Scientist: The target is UPF0297 protein CHY_0540 from Carboxydothermus hydrogenoformans: MGEDMEKTMRFGFDKEKNTKHKALLLTIYEALQEKGYNPINQLVGYLLSGDPAYITSHKNARNLIRKIERDELLEELLKVYLERE

The starting nanobody, numbered sequentially, is: QVQLQESGGGLVQPGSSLRLSCAASGFTLILLLSHWVRQAPGKGPEWVSSILPSGRYINYATSVKGRFSISRDNPSKTLYLQMNSLRPEDSAVYYCAAYFIDEDDGDIDVHEYRGQGTQVTVSS

The predicted pose of the binder on its target:
């Protein structure tokens, strides 16, 4: 029976780890909005290119995005999306 | 450096309200996110709510949505949690926590600070 093991592996176990990424992304999202960008478009551009110029320097957002490893963020996002379905 | 001090806990009857406060003191750092976490005996920590310094992007755990309200007063550097319609299952030690930027090191570092907690007990 693998059912109990599968339930204990639900994504919710990582909530404390996710709080730091959430804090950084929300701050960056808000900074991009305040500068008139579409935040999702800019974040996607950054994730695809690795070019921090996509991210405004407003409110330290450009420096903050460097504190997130892109591969770790992409992995987290994929896990959240796949867990929903 | 940065110190977070929770207050406002206590023993109350079911259906009562409490307002928790979390005062920040120490050197001025740039605040990124404030949040509340609670921990009941024998259980793991449970995230409760979070807020940006702007007051935007307020989120709540499903178990408290509609009953709890997070807010902050930026001039006093104080975070609040208004807890209404309290239930016995809300009994826990409540911790405030926050992420800050340290700009004085010549580089940007992100640090989490957490208070010592305040006990909330809801029982007859």
């Amino acid at each position: 029976m693998g059912e109990d093991m599968e339930k204990t592996m639900r994504f919710g176990f990582d909530k404390e780890k996710n709080t730091k990424h959430k804090a950084l992304l929300l701050t960056i999202y808000e900074a991009l909005q305040e500068k008139g960008y579409n935040p999702i478009n800019q974040l996607v551009g950054y994730l695809l290119s690795g070019d921090p110029a996509y991210i405004t320097s407003h409110k330290n957002a450009r420096n903050l995005i460097r504190k997130i490893e892109r591969d770790e963020l992409l992995e987290e996002l994929l896990k959240v999306y796949l867990e929903r379905e | 450096q940065v110190q977070l001090q929770e207050s406002g806990g206590g023993l109350v009857q079911p259906g009562s309200s409490l307002r928790l406060s979390c005062a920040a003191s120490g050197f001025t750092l740039i605040l990124l996110l404030s949040h509340w976490v609670r921990q009941a005996p024998g259980k793991g920590p449970e995230w409760v709510s979070s807020i940006l310094p702007s007051g935007r992007y307020i989120n709540y755990a499903t178990s408290v949505k509609g009953r709890f309200s997070i807010s902050r007063d930026n001039p006093s550097k104080t975070l609040y949690l208004q807890m209404n319609s309290l239930r016995p299952e809300d009994s826990a030690v409540y911790y405030c926590a926050a992420y800050f930027i340290d700009e004085d090191d010549g580089d940007i570092d992100v640090h989490e600070y957490r208070g010592q907690g305040t006990q909330v007990t809801v029982s007859s």

Colleague: All structures and effects on binding here are computed rather than measured.

Scientist: Does the first mutant, binder His35 to Ser, raise, lower or preserve binding?

Colleague: It lowers predicted binding. His35, in CDR1, rests against target Thr19, whereas serine hydrogen-bonds to target Asn18. The binder's framework gains contacts around target Phe11 to Phe13, but its Leu32 loses target Leu64 and its Ile101 loses target Asn60. That seems a poor trade, and His35 stays.

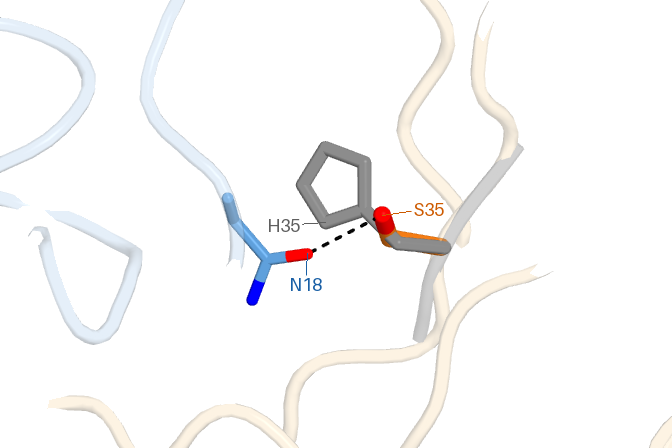
Binder His35 to Ser near target Asn18, with the old side chain overlaid in gray, the new one in orange and the target's residues in blue. Here and below, any dashes link polar atoms that lie close in one sampled model; only those that persist from model to model count as bonds in the text.

Scientist: What would you expect from binder Leu32 to Tyr?

Colleague: Probably much weaker binding. Leu32 lies against Thr27 and Leu64 on the target's helices, and with tyrosine there is no reliable bound arrangement. The ring may be too bulky for that spot.

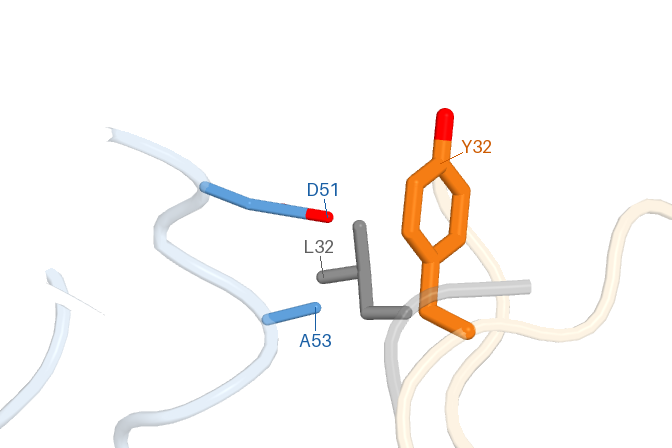
Binder Leu32 to Tyr, overlaid on the new pose, with target Asp51 and Ala53.

Scientist: Is binder Tyr99 to Lys good or bad news?

Colleague: Bad news: predicted binding falls sharply. Tyr99, in CDR3, covers target Thr19, Lys20 and Ala23, and the mutant cannot be placed with confidence. Replacing a broad ring with a positive charge beside a target lysine plausibly costs packing and adds repulsion.

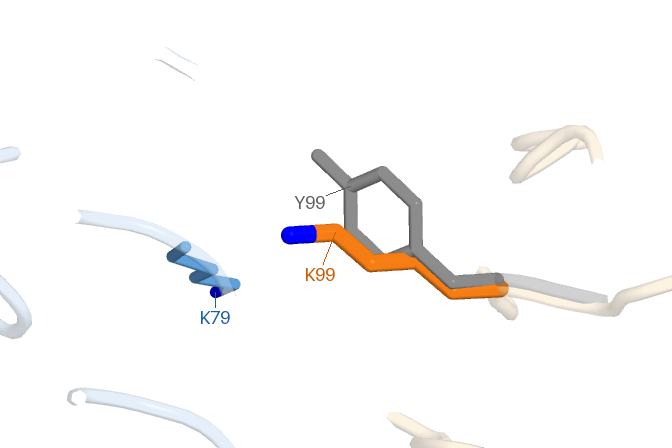
Binder Tyr99 to Lys, overlaid on the new pose, with target Lys79.

Scientist: What's the verdict on binder Leu32 to Ser?

Colleague: Unfavorable: far weaker predicted binding, with no dependable pose. Small, polar serine probably cannot replace leucine's packing against target Thr27 and Leu64. Together with the tyrosine result, this suggests a preference for a medium-sized aliphatic side chain.

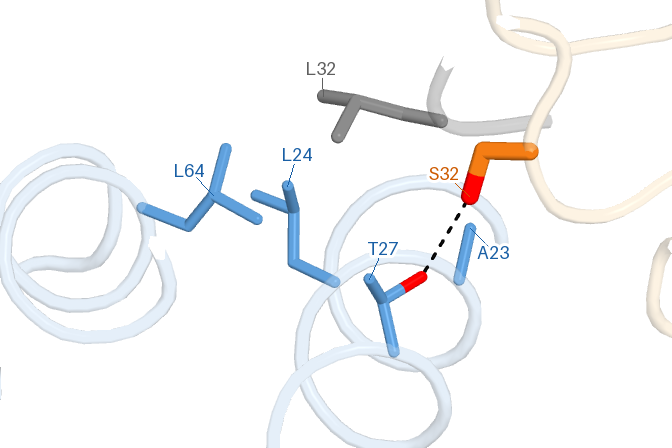
Binder Leu32 to Ser, with target Ala23, Leu24, Thr27 and Leu64.

Scientist: What happens if we combine Leu32 to Ile, Leu33 to Tyr and Asp105 to Gly in the binder?

Colleague: Predicted binding improves, and this becomes the parent sequence, the one further edits build on. Ile32 gives up target Leu64 but keeps Thr27, adding a backbone hydrogen bond to it. Tyr33 reaches target Leu26 as well as Ala23, which leucine already touches. Position 105 has no steady contact either way.

The pose also shifts: target Lys67 forms a salt bridge with binder Asp107 and packs against Val110 instead of Ile108. This mutant alone cannot tell us which edit helps.

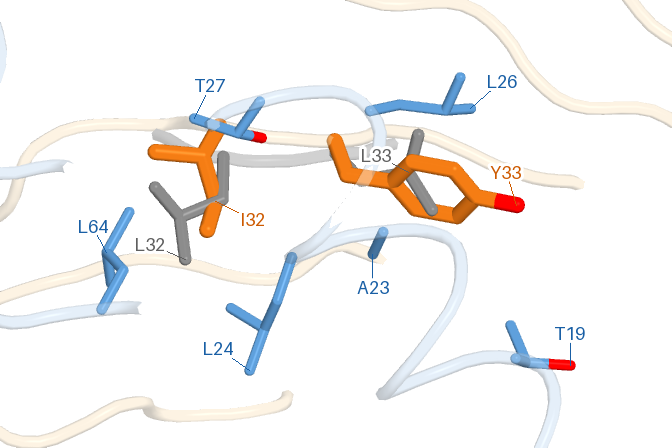
Binder Leu32 to Ile and Leu33 to Tyr, with target residues including Ala23, Leu26, Thr27 and Leu64.

Scientist: Does binder Asp104 to Tyr raise, lower or preserve binding?

Colleague: It raises predicted binding slightly, so Tyr104 joins the parent sequence. Neither side chain at this CDR3 position touches the target consistently, and binder Asp109 loses a salt bridge to target Lys67. The contacts don't explain the gain.

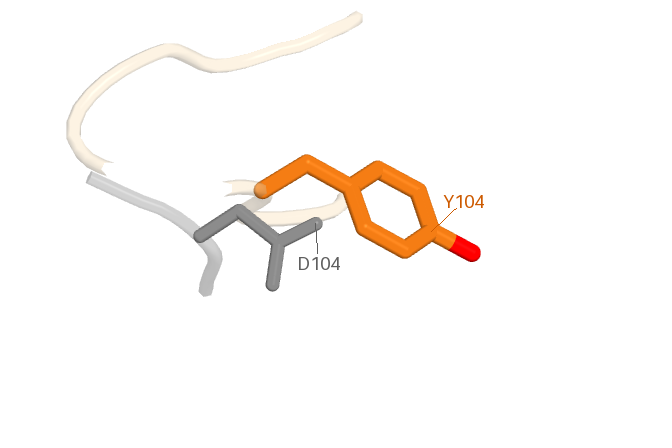
Binder Asp104 to Tyr, with no target residue close enough to draw.

Scientist: What would you expect binder Glu103 to His to do, if anything?

Colleague: Probably weaken binding, so Glu103 stays. Both side chains hydrogen-bond to Asn60, in a target loop. Binder Asn59 gains contact with target Lys22, but the bridge from binder Asp107 to target Lys67 disappears. Removing a negative charge may unsettle how CDR3 meets that lysine.

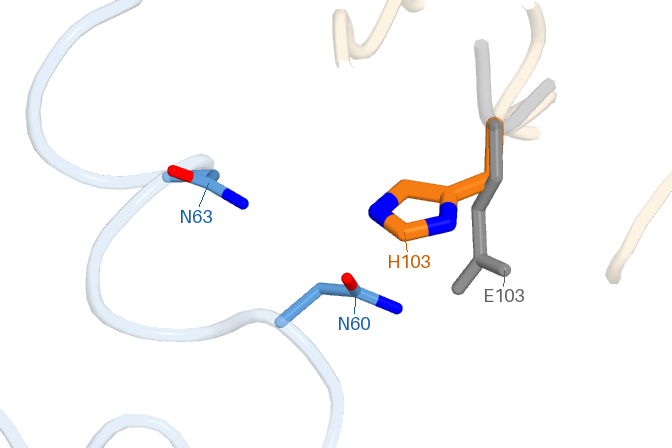
Binder Glu103 to His, with target Asn60 and Asn63.

Scientist: What's the news on binder Tyr57 to Lys, Glu103 to Ser and Ile108 to Trp together?

Colleague: Predicted binding suffers badly, and no trustworthy pose emerges. In the parent sequence, Tyr57 lies against target Tyr29 and Glu30 and hydrogen-bonds to Gln33. Glu103 bonds to target Asn60, while Ile108 nestles among target Asn60, Asn63, Leu64 and Lys67. Tryptophan might overcrowd that site, but the three effects can't be separated.

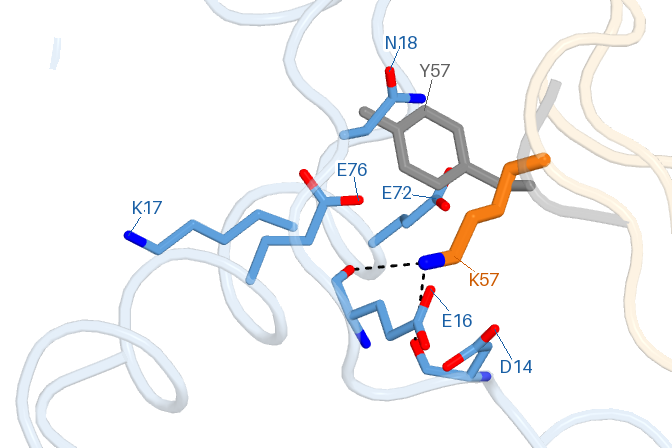
Binder Tyr57 to Lys, overlaid on the new pose, with target residues including Asp14, Glu16, Glu72 and Glu76.

Scientist: What's the verdict on returning binder Tyr33 to Leu?

Colleague: Unfavorable: much weaker predicted binding. Leucine keeps target Ala23 but loses Leu26. Binder Ile32 also loses its backbone hydrogen bond to target Thr27, and binder Leu52 and Tyr57 stop packing against target Glu30. Regaining the bridge from binder Asp109 to target Lys67 doesn't compensate. This isolates Tyr33 as important in the parent sequence, probably because its ring spans more of the helix and helps seat neighboring residues.

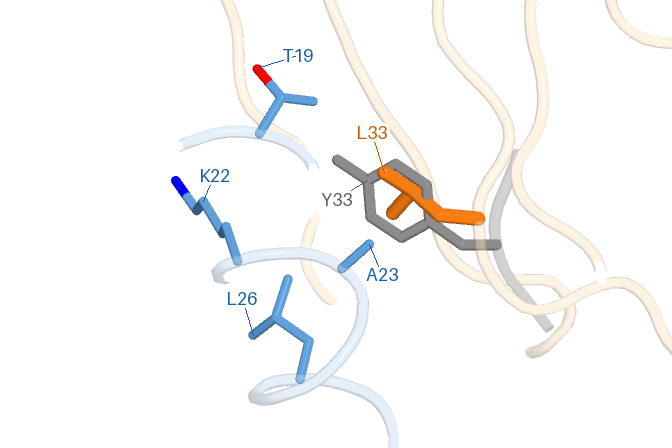
Binder Tyr33 to Leu, with target Thr19, Lys22, Ala23 and Leu26.

Scientist: What happens if we go with binder Tyr99 to Gln?

Colleague: Modelled binding gets far weaker. In the parent sequence, tyrosine presses against target Lys20 and Ala23 and hydrogen-bonds to the Lys20 backbone; glutamine yields no convincing complex. Since a neutral replacement fares badly too, losing the ring is a likelier shared explanation than lysine's charge.

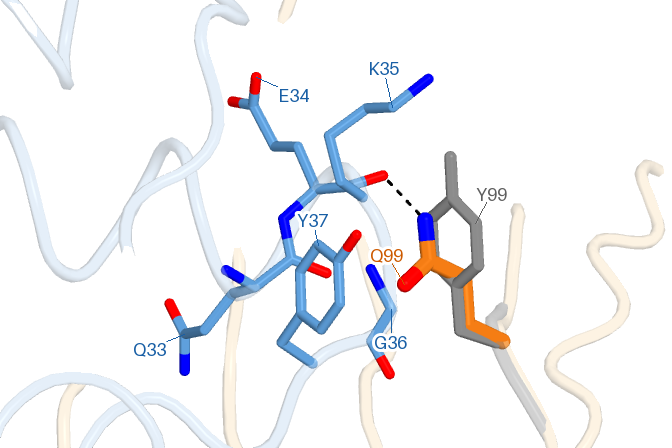
Binder Tyr99 to Gln, overlaid on the new pose, with target Gln33 through Tyr37.

Scientist: Does binder Ile108 to Leu raise, lower or preserve binding?

Colleague: It lowers predicted binding. Leucine still touches target Asn60, Asn63, Leu64 and Lys67 and keeps the backbone hydrogen bond to Lys67. However, binder Asp107 loses its bridge to that lysine, while some packing appears elsewhere. Moving the side chain's branch away from the backbone may alter how the loop sits.

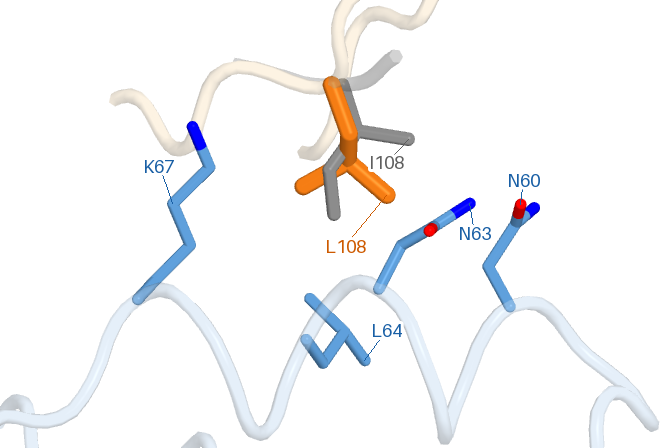
Binder Ile108 to Leu, with target Asn60, Asn63, Leu64 and Lys67.

Scientist: What would you expect from binder Arg56 to His?

Colleague: Probably no real change in binding. Arg56, in CDR2, forms salt bridges with target Glu30 and Glu34, whereas histidine hydrogen-bonds to Glu30. The bridges may add little net benefit, as often happens when water competes for the charges. Arg56 stays.

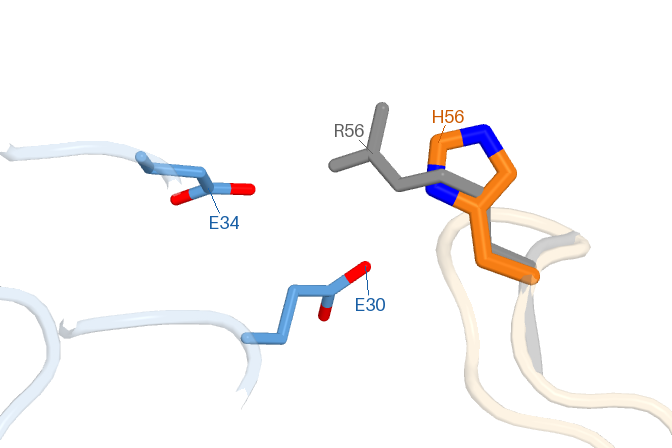
Binder Arg56 to His, with target Glu30 and Glu34.

Scientist: Is binder Arg56 to Asn good or bad news?

Colleague: Neutral news, by the prediction. Asparagine also replaces the bridges with a hydrogen bond to target Glu30, and binder Gly106 gains a backbone hydrogen bond to target Asn63. A positive charge seems optional here, and the parent sequence is unchanged.

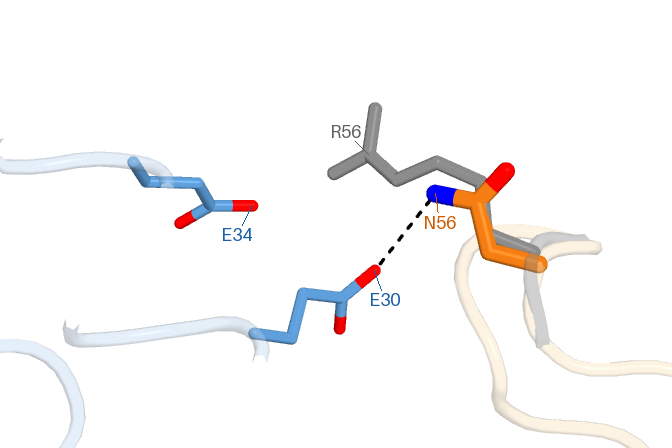
Binder Arg56 to Asn, with target Glu30 and Glu34.

Scientist: What's the verdict on binder Arg56 to Gly, Asp102 to Glu and His111 to Thr together?

Colleague: Indifferent: predicted binding is about the same, so this mutant isn't carried forward. Glycine gives up arginine's bridges, and positions 102 and 111 have no lasting contact before or after. Binder Asp107 gains a bridge to target Arg66, binder Ile101 moves from target Asn60 to Leu64, and binder Ile108 loses Asn60 too. Gains and losses could be cancelling.

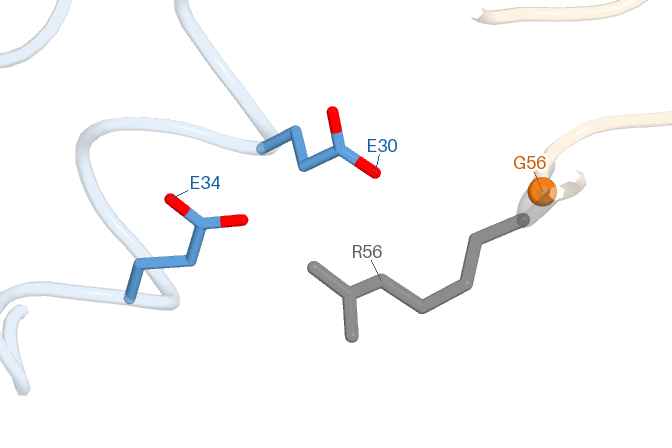
Binder Arg56 to Gly, with target Glu30 and Glu34.

Scientist: What happens with binder Tyr57 to Thr?

Colleague: Very little; predicted binding is roughly unchanged. The ring's packing against target Tyr29 and Glu30 and its hydrogen bond to Gln33 give way to a hydrogen bond to Glu30. Among other shifts, binder His35 gains target Thr19 and binder Ile32 loses its packing against target Thr27. Tyr57 stays, though its ring appears replaceable.

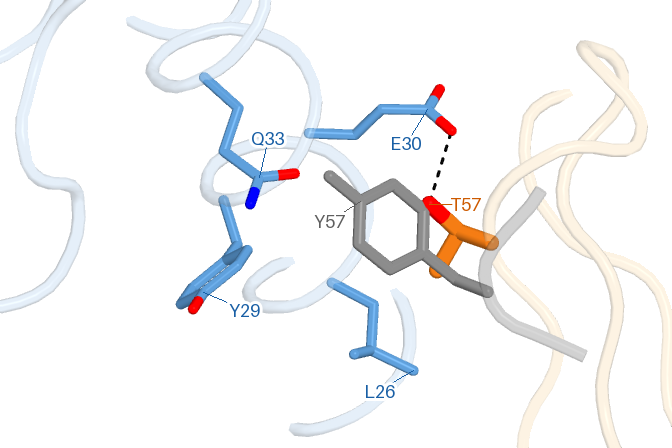
Binder Tyr57 to Thr, with target Leu26, Tyr29, Glu30 and Gln33.

Scientist: Does combining binder Tyr33 to Lys, Leu52 to Ile and Glu103 to Asn raise, lower or preserve binding?

Colleague: It greatly lowers predicted binding and leaves the pose uncertain. In the parent sequence, Tyr33 covers target Ala23 and Leu26, Leu52 meets target Leu26 and Glu30, and Glu103 bonds to target Asn60. Putting a charge on Tyr33's nonpolar patch is a plausible cause, but the other edits may contribute.

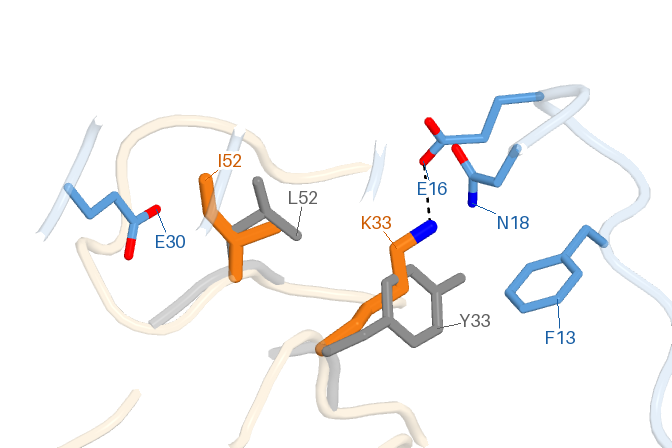
Binder Tyr33 to Lys and Leu52 to Ile, overlaid on the new pose, with target Phe13, Glu16, Asn18 and Glu30.

Scientist: What would you expect from binder Asp102 to Glu alone?

Colleague: Probably slightly stronger binding, and it enters the parent sequence. Neither residue holds a target contact, but neighboring Ile101 switches from target Asn60 to Leu64, a better partner for a nonpolar side chain. That may help, although the same switch brings no net gain in the earlier triple mutant containing this edit.

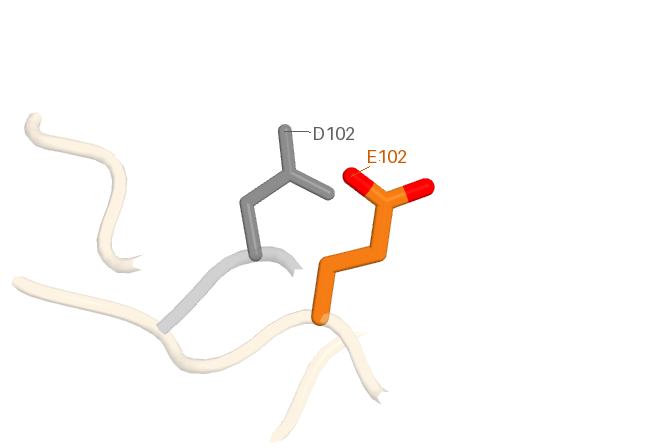
Binder Asp102 to Glu, with no target residue close enough to draw.

Scientist: What's the news on binder Ile108 to Val?

Colleague: Neutral: predicted binding holds, and Ile108 stays. Valine packs against target Asn60, Asn63 and Leu64, and retains only the backbone hydrogen bond at Lys67. Binder Ile101 loses target Leu64, while contacts appear at target Thr19 and Phe11. Valine shares isoleucine's branching near the backbone, which may explain why it is tolerated better than leucine.

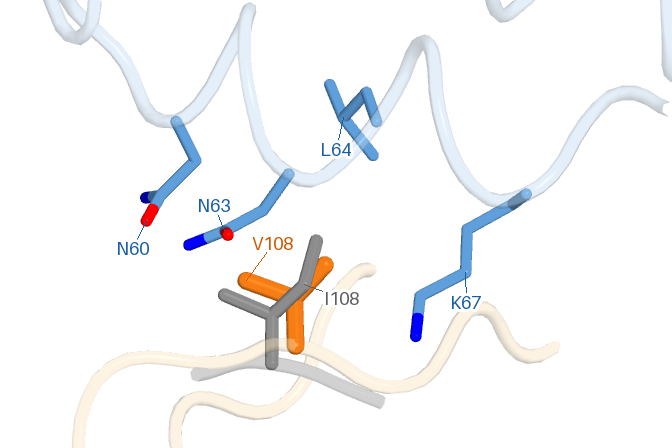
Binder Ile108 to Val, with target Asn60, Asn63, Leu64 and Lys67.

Scientist: Which design comes out best overall?

Colleague: The one carrying Leu32 to Ile, Leu33 to Tyr, Asp102 to Glu, Asp104 to Tyr and Asp105 to Gly. It is predicted to bind far better than the start, with a confidently modelled interface: QVQLQESGGGLVQPGSSLRLSCAASGFTLILIYSHWVRQAPGKGPEWVSSILPSGRYINYATSVKGRFSISRDNPSKTLYLQMNSLRPEDSAVYYCAAYFIEEYGGDIDVHEYRGQGTQVTVSS

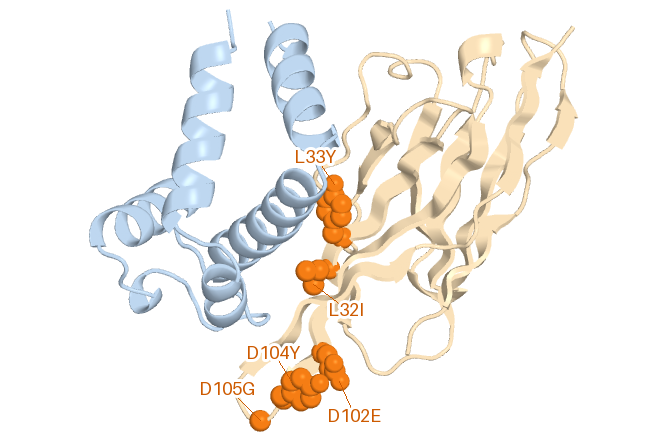
The final complex, with the target pale blue, the binder pale orange and side chains that differ from the start as orange spheres.

Scientist: So what does this target want from a binder?

Colleague: The predictions favor tyrosines at binder positions 33 and 99, covering the target helix from Thr19 to Leu26, and a medium-sized aliphatic residue at 32 against target Thr27. In CDR3, they favor isoleucine or valine at 108 beside target Leu64, Glu103 bonding to target Asn60, and Asp107 pairing with target Lys67, though Asp107 itself is never varied. Binder Glu102 and Tyr104 offer small, apparently indirect gains, while 56 and 57 tolerate the smaller polar residues tried singly.

In the binder, they argue against losing the ring at 33 or 99, and against tyrosine or serine at 32, serine at 35, histidine at 103 and leucine at 108.